# Reading a Nanobody Interface on a DUF6894 Family Protein

The target is a DUF6894 family protein from *Chelativorans* sp., and the sequence shown may be only one domain of it. The binder is a nanobody, a single antibody domain that reaches its target mainly through three loops, CDR1, CDR2 and CDR3. Residues are numbered sequentially along each chain as shown, not by an antibody scheme.

Target sequence: MPFYRFHLKPDQKLPHCMDEEVLLPNTEAALKEATRTCGEMIRDIDGLPLGCEWRMEVADEEGPIFAITVGAKQMRWASR

Starting nanobody: EVQLVESGGGLVQAGGSLRLSCVASGITHDRGMRAWYRQPPGNERDWVATIIGSLTFYADSVKGRFTVSRDNAKNTLYLQMNSLEPEDTATYYCWDFKHDIWGQGTLVTVSS

Predicted structure:
Amino acid sequence: MPFYRFHLKPDQKLPHCMDEEVLLPNTEAALKEATRTCGEMIRDIDGLPLGCEWRMEVADEEGPIFAITVGAKQMRWASR
Amino acid sequence: EVQLVESGGGLVQAGGSLRLSCVASGITHDRGMRAWYRQPPGNERDWVATIIGSLTFYADSVKGRFTVSRDNAKNTLYLQMNSLEPEDTATYYCWDFKHDIWGQGTLVTVSS
Repeated sequence: MPFYRFHLKPDQKLPHCMDEEVLLPNTEAALKEATRTCGEMIRDIDGLPLGCEWRMEVADEEGPIFAITVGAKQMRWASR
Repeated sequence: EVQLVESGGGLVQAGGSLRLSCVASGITHDRGMRAWYRQPPGNERDWVATIIGSLTFYADSVKGRFTVSRDNAKNTLYLQMNSLEPEDTATYYCWDFKHDIWGQGTLVTVSS
């Protein structure tokens, strides 16, 4: 069963990197775990800051495989 | 009202083990981000460990020695500390990401 390294990069609310190696059966399982974890973080944020983003990067022993980036983007100024 | 209360600190000899507890009241989010931090005497607060959903993350200085876990039935976050060293002496704080709240801390003293 391969190891997957989950890496959370710092931003204003998360001032330090976090890394952990996890045993998972395949990349699909790693993507599901990363998705679920990002979802837990989003649920607990009381309004995403516009123009900021965070990123969870997942790698195996050959290097990075995928990343999930979460952010909110202002498209126009709202008058109200 | 949301509150965090740490307990389980004390005096332990080097090489020993200790389990810290952080009881939450007013919250039951069993998959949310919670963390342990510590403040050594005369130093700044340092990150120790974080749990988010089923993932756990550790500072390099504690990897292999410390384990963070939670018991949702008791609304309690744990830090199991093994192979303690004098450098682990600090006040340990529990932190909840969603509410941005801290406990009052529990003192751990590791003697040589």

Every structure and every binding outcome below is a computed estimate, and none has been tested at the bench.

In the starting model, CDR2 lies across the middle of the site. The binder's Ile52 and Leu55 rest against a target helix at Thr37 and Met41, with Leu55 also reaching Phe6, while Phe57 covers the strand residues Met18, Asp19 and Glu20. From CDR1, Arg31 forms a salt bridge with the target's Glu40, and Met33 touches Leu14. From CDR3, Phe97 sits against Lys13, Asp44 and Ile45. The framework residues Tyr37 and Trp47 meet His16. Much of this surface is acidic, with greasy patches between the charges.

Each variant below is compared with the parent sequence, meaning the best design so far. A mutation is carried forward only when its variant becomes the new parent.

## CDR2 against the helix

Ile52→Leu: predicted binding holds steady versus the parent sequence, which is kept. Position 52 is in CDR2, facing the target's helix. Ile52 lies against Thr37 and Met41, and Leu52 does the same. The likely reason is that the two side chains are similar in size and equally nonpolar.

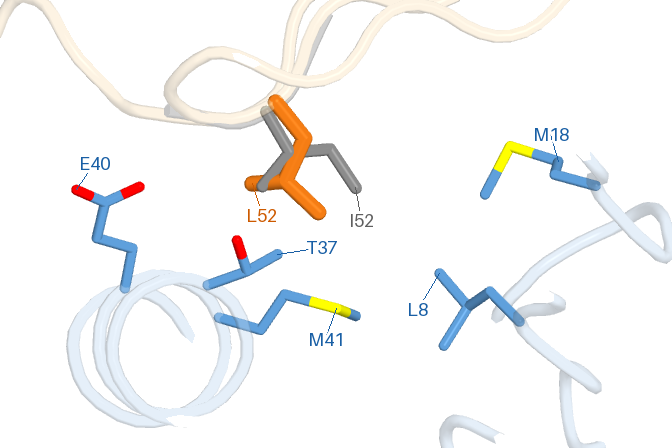
Close-up of Ile52→Leu (old side chain gray, new one orange) with the target's Leu8, Met18, Thr37, Glu40 and Met41 in blue. Here and below, any dashes link polar atoms that lie close in one sampled model; the text counts only contacts that most of the models share.

The Leu55→Phe variant's affinity for the target is estimated to be lower than that of the parent sequence, so Leu55 stays. Leu55 nestles against the target's Phe6, Glu33 and Thr37. Phe55 keeps all three neighbors and adds Val22, and the binder's Trp47 gains a hydrogen bond to His16. The contacts therefore don't explain the loss; perhaps the bulkier ring fits less comfortably.

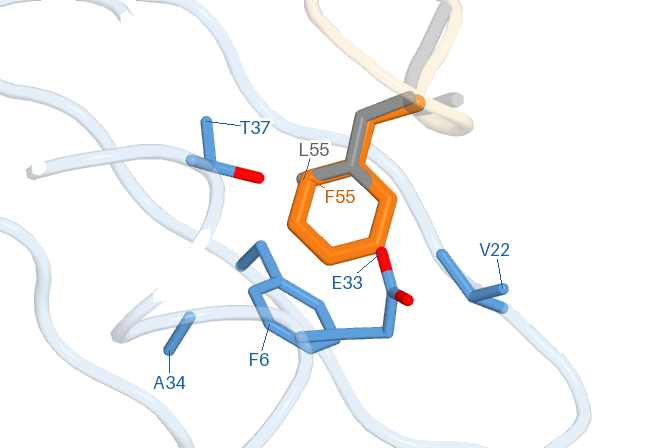
Close-up of Leu55→Phe with the target's Phe6, Val22, Glu33, Ala34 and Thr37.

The Ser54→Asn variant's engagement with the target likely remains about as it was, and the parent sequence is unchanged. Ser54, also in CDR2, hydrogen-bonds to the target's Glu33. Asn54 gives up that bond for marginal contact with Glu33 and Arg36. The bond to Glu33 probably contributes little to the predicted affinity.

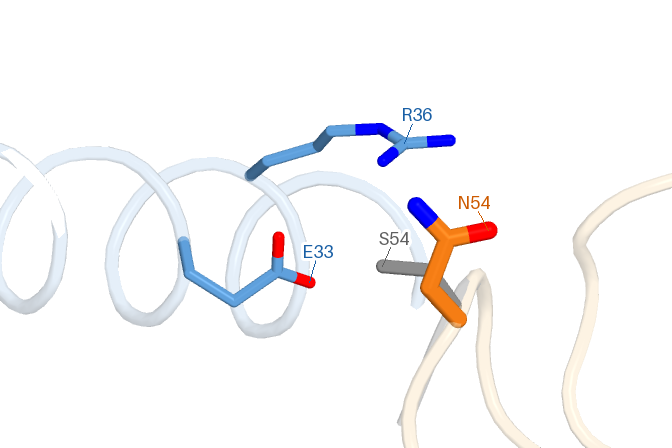
Close-up of Ser54→Asn with the target's Glu33 and Arg36.

## The CDR3 tip

The modeled effect of Phe97→Tyr on target engagement is an improvement relative to the parent sequence, and Tyr97 is carried forward. Phe97 rests on Lys13, Asp44 and Ile45. Tyr97 shifts toward the loop, hydrogen-bonding to Asp11 and touching Asp11, Lys13 and Met41, while its backbone hydrogen-bonds to Lys13. In CDR1, His29 gains a hydrogen bond to Asp44 and contact with Glu40 and Asp44; Ser54 loses its bond to Glu33. A plausible reason for the gain is that tyrosine keeps the aromatic ring and adds a hydroxyl, which suits a polar, charged loop.

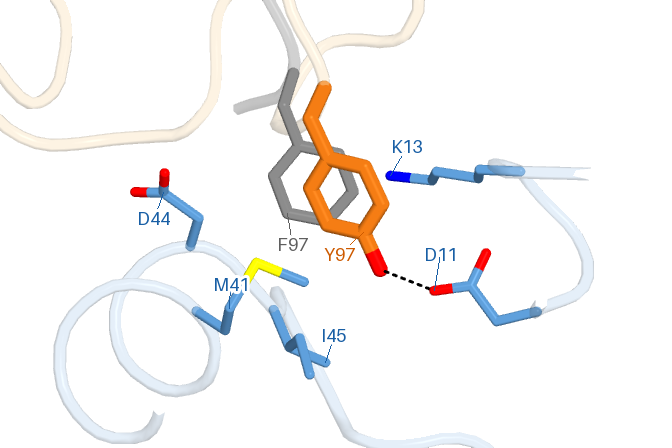
Close-up of Phe97→Tyr with the target's Asp11, Lys13, Met41, Asp44 and Ile45.

## CDR2 from helix to strand

Gly53→Ala/Tyr58→His, compared with the parent sequence, is predicted to enhance affinity for the target, and both mutations are carried forward. Position 53 lies near the helix, where Gly53 and Ala53 alike have only slight contact with Glu40. Position 58 faces the strand. Tyr58 merely grazes Asp19 and Glu20, whereas His58 hydrogen-bonds to Glu20 through both side chain and backbone. Elsewhere, Ser54 regains its bond to Glu33 and the binder's Lys63 hydrogen-bonds to the backbone of Asp19, while His29 loses its contact with Glu40 and Asp44, and Tyr97 its contact with Met41. Histidine's ability to pair with an acid may help, but the two mutations arrive together and the gain can't be divided between them.

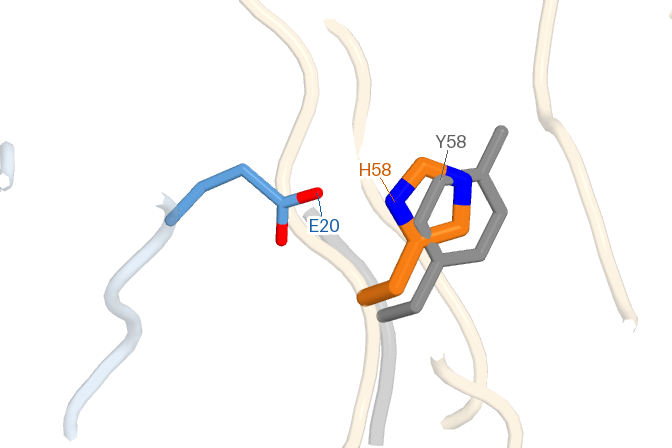
Close-up of Tyr58→His with the target's Glu20.

Ile52→Phe: predicted binding deteriorates versus the parent sequence, so Ile52 remains. Where Ile52 meets Thr37 and Met41, Phe52 meets both and also the target's Leu8, Trp54 and Met56. The binder's Lys98 gains contact with Ile45, but Arg31 no longer lies against Glu40. The larger ring may cost more in crowding than its extra contacts return, though the contacts alone don't prove it.

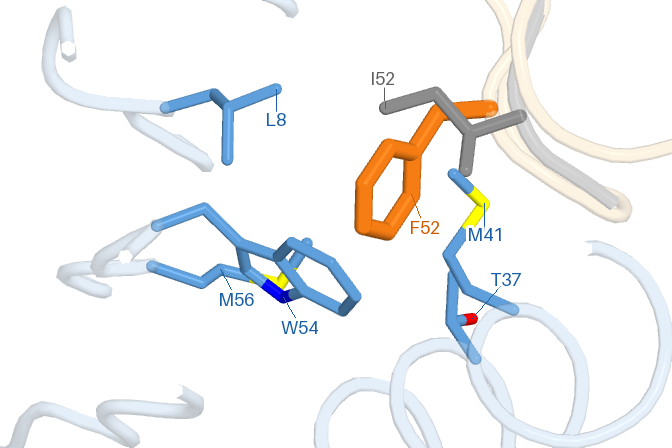
Close-up of Ile52→Phe, with the old binder laid onto the new pose, showing the target's Leu8, Thr37, Met41, Trp54 and Met56.

## CDR1, and two strand-side positions

The His29→Asn variant's affinity for the target is estimated to be close to that of the parent sequence, which stays in place. His29, in CDR1, has no steady target contact in this parent. Asn29 hydrogen-bonds to Glu40 and Asp44 and sits against Arg43 and Asp44. Why these new contacts bring no predicted gain isn't clear from the model.

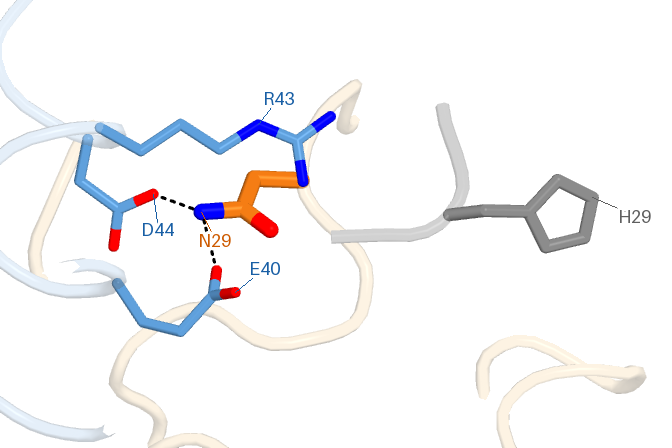
Close-up of His29→Asn, with the old binder laid onto the new pose, showing the target's Glu40, Arg43 and Asp44.

The His58→Tyr/Trp95→Lys variant's engagement with the target likely fades severely, and the parent sequence is retained. In CDR2, His58 has both its hydrogen bonds to Glu20, while Tyr58 is left with slight contact to Asp19 and Glu20. In CDR3, Trp95 covers the target's Leu14, and Lys95 has no steady contact at all. Met33 moves from Met41 to Asp44, Ala53 touches Arg36, and Arg31 loses its contact with Glu40. Swapping a large aromatic for a charged chain beside a leucine is a plausible cost, as is losing the bonds to Glu20, but the pair can't be separated.

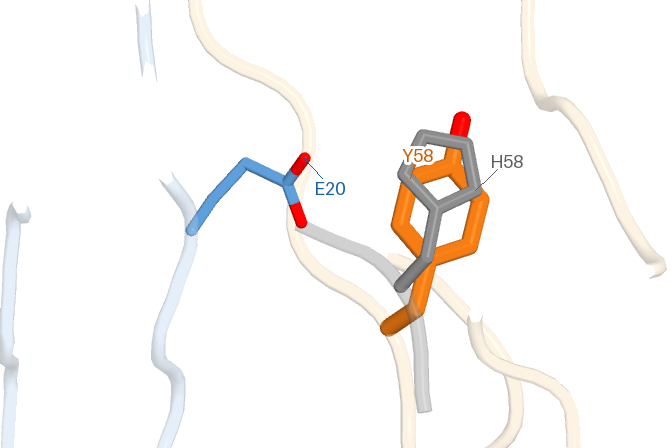
Close-up of His58→Tyr with the target's Glu20.

The modeled effect of Thr56→Glu on target engagement is comparable to the parent sequence, which is kept. Position 56, in CDR2, has only slight contact with the target's Glu20, before and after. Ser54 loses its bond to Glu33 while Leu55 gains contact with the same residue. An acid facing an acid would usually be unwelcome, but this side chain probably engages too little to matter.

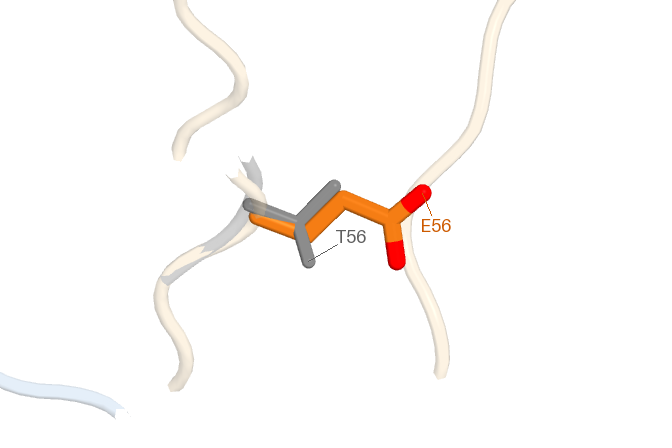
Close-up of Thr56→Glu, with no target residue close enough to be drawn.

Asp30→Asn/Gly32→Ile, compared with the parent sequence, is predicted to reduce affinity for the target, and neither mutation is kept. Both positions are in CDR1, flanking Arg31. Residue 30 has no steady target contact in either form. Gly32 grazes Asp44, and Ile32 lies fully against it. Ala53 gains contact with Glu40, but Arg31 loses both its contact and its salt bridge there. That lost charge pairing may account for the decline, though neither mutation can be singled out.

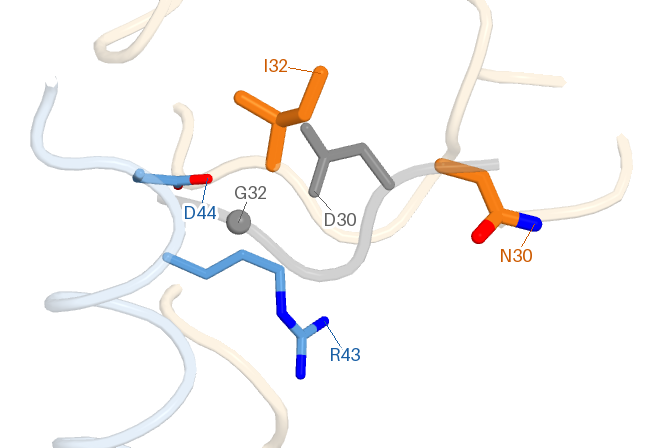
Close-up of Asp30→Asn/Gly32→Ile with the target's Arg43 and Asp44.

Asp30→Glu: predicted binding improves over the parent sequence, and Glu30 is carried forward. Neither Asp30 nor Glu30 steadily touches the target. Nearby, His29 regains contact with Glu40 and Asp44, while Trp95 loses its contact with Leu14. The negative charge is kept on a slightly longer side chain, so any benefit is probably indirect; the contacts don't settle how it arises.

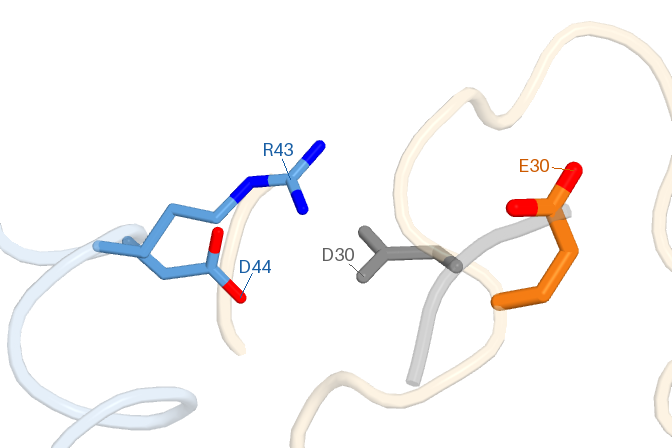
Close-up of Asp30→Glu with the target's Arg43 and Asp44.

## The CDR2 strand face

The Phe57→Ile variant's affinity for the target is estimated to be far lower than that of the parent sequence, so Phe57 stays. Phe57 spans the target's Phe6, Met18, Asp19 and Glu20; Ile57 retains only Met18. Tyr37 also loses its hydrogen bond to His16, and His58 its side-chain bond to Glu20. The likely reason is size: the smaller, non-aromatic isoleucine covers much less of the strand.

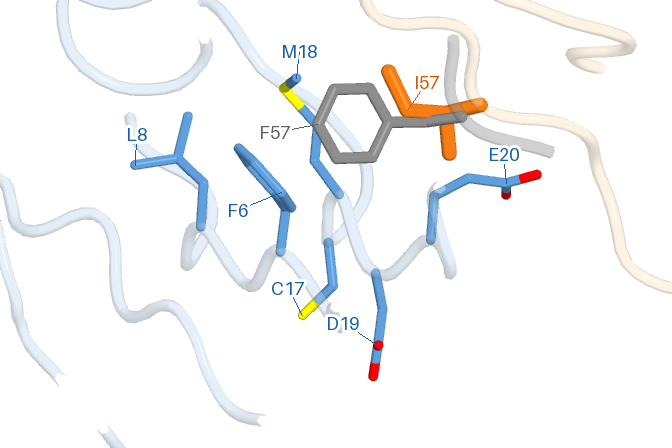
Close-up of Phe57→Ile with the target's Phe6, Leu8, Cys17, Met18, Asp19 and Glu20.

The Ser54→Asp variant's engagement with the target likely remains about level, and the parent sequence stands. Ser54 has only slight contact with Glu33 in this parent, and Asp54 places a second negative charge near it. Like charges offer no attraction, but contact here is probably too loose for that to cost much.

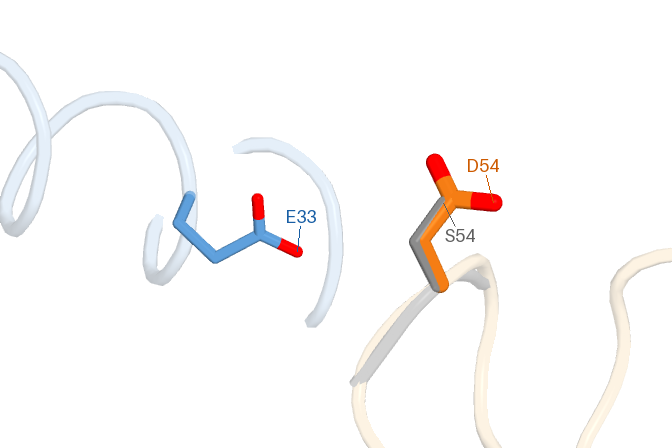
Close-up of Ser54→Asp with the target's Glu33.

## CDR2 and CDR3 together

The modeled effect of Thr56→Tyr/Tyr97→Ile on target engagement is a large reduction relative to the parent sequence, which is retained. At position 56, both residues only graze Glu20. At position 97, Ile97 keeps the backbone hydrogen bond to Lys13 and contact with that residue, but loses the side-chain bond to Asp11 and contact with Asp44. His29 loses its hydrogen bond to Glu40 and its contact with Glu40 and Arg43, while Met33 and Ala53 gain backbone hydrogen bonds to Asp44 and Glu40. Isoleucine can't replace tyrosine's hydroxyl, a plausible cause, but the mutations were modeled only as a pair.

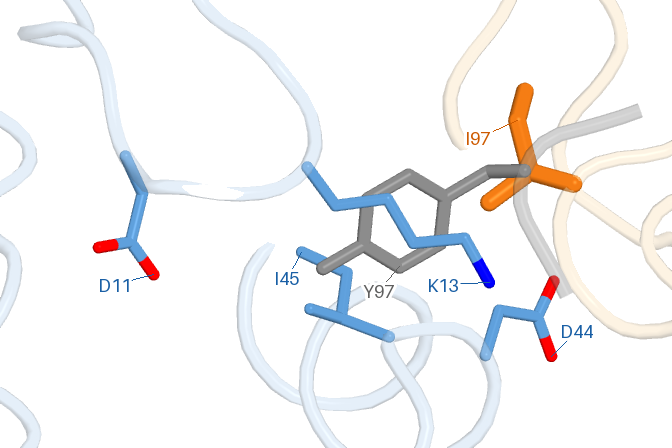
Close-up of Tyr97→Ile with the target's Asp11, Lys13, Asp44 and Ile45.

Thr50→Ile, compared with the parent sequence, is predicted to preserve affinity for the target, with no change of parent. Position 50, at the start of CDR2, rests on the target's Met18 in either form. Around it, Met33 trades Leu14 for Asp44, Trp47 trades His16 for Pro15, and Tyr37 loses its bond to His16. The added nonpolar bulk suits methionine, but these shifts probably offset it.

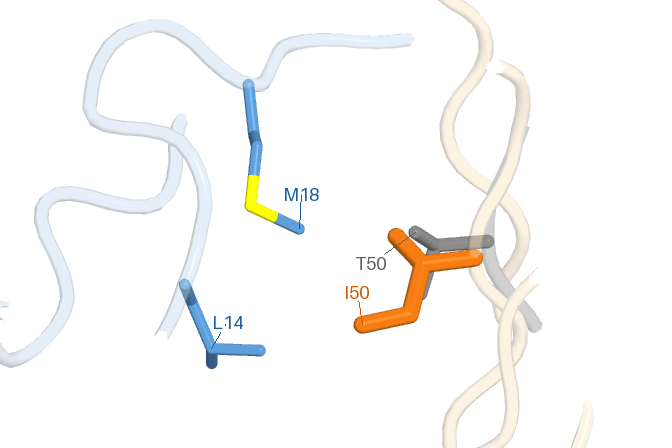
Close-up of Thr50→Ile with the target's Leu14 and Met18.

Tyr97→Leu: predicted binding deteriorates versus the parent sequence, so Tyr97 stays. Leu97 still lies against Lys13 and Asp44, but both the side-chain bond to Asp11 and the backbone bond to Lys13 disappear. His29 also loses contact with Glu40 and Asp44. With position 97 changed alone, the likely lesson is that greasy contact doesn't make up for the missing hydroxyl.

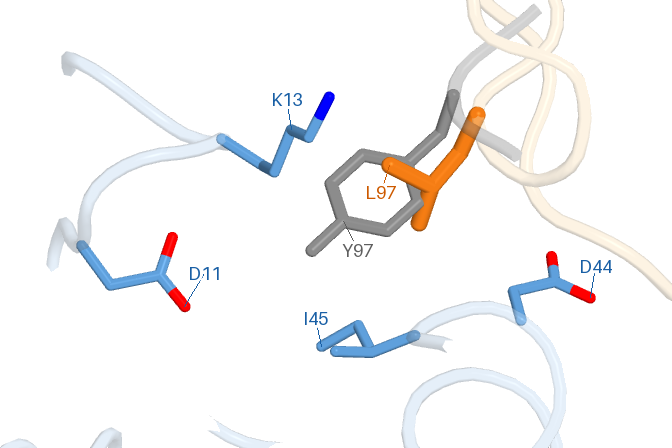
Close-up of Tyr97→Leu with the target's Asp11, Lys13, Asp44 and Ile45.

## The best design

The best design is the parent sequence that carries Asp30→Glu, Gly53→Ala, Tyr58→His and Phe97→Tyr. Its predicted binding is far better than that of the starting nanobody.

Final nanobody: EVQLVESGGGLVQAGGSLRLSCVASGITHERGMRAWYRQPPGNERDWVATIIASLTFHADSVKGRFTVSRDNAKNTLYLQMNSLEPEDTATYYCWDYKHDIWGQGTLVTVSS

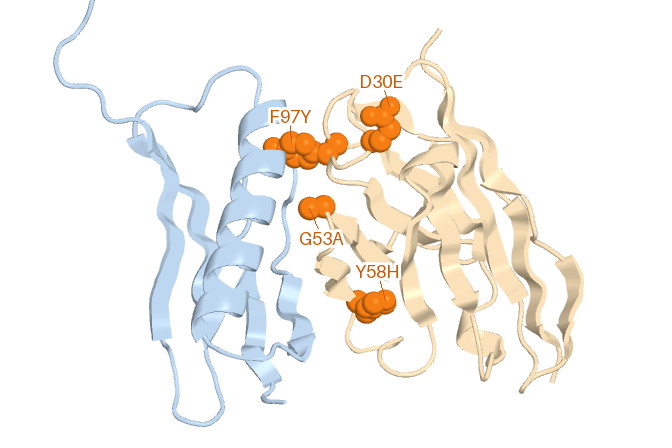
The whole final complex, with the target in pale blue, the binder in pale orange, and the side chains that differ from the start as orange spheres.

## What this target wants from a binder

The predictions favor an aromatic residue with a hydroxyl at position 97: tyrosine outranks both phenylalanine and leucine there, and isoleucine fares badly in a pair. They also favor a large aromatic at 57 to cover the strand from Met18 to Glu20. Along the helix, a medium-sized aliphatic at 52 and leucine at 55 are preferred to phenylalanine.

The acidic surface appears to reward partners that can pair with it. Arg31 meets Glu40, and His58 meets Glu20, although histidine's benefit was only ever modeled alongside another mutation. Glutamate at 30 is favored without a clear contact to explain it. Positions 50, 54 and 56 tolerate the single changes tried, as does 29, so they seem less decisive.

What to avoid, on these predictions, is shrinking Phe57, stripping the hydroxyl from Tyr97, or forcing a bulky ring in at 52 or 55. Replacing Trp95 with lysine, or disturbing Gly32 beside Arg31, also looks risky, but each was modeled only with a second mutation, so those warnings remain tentative.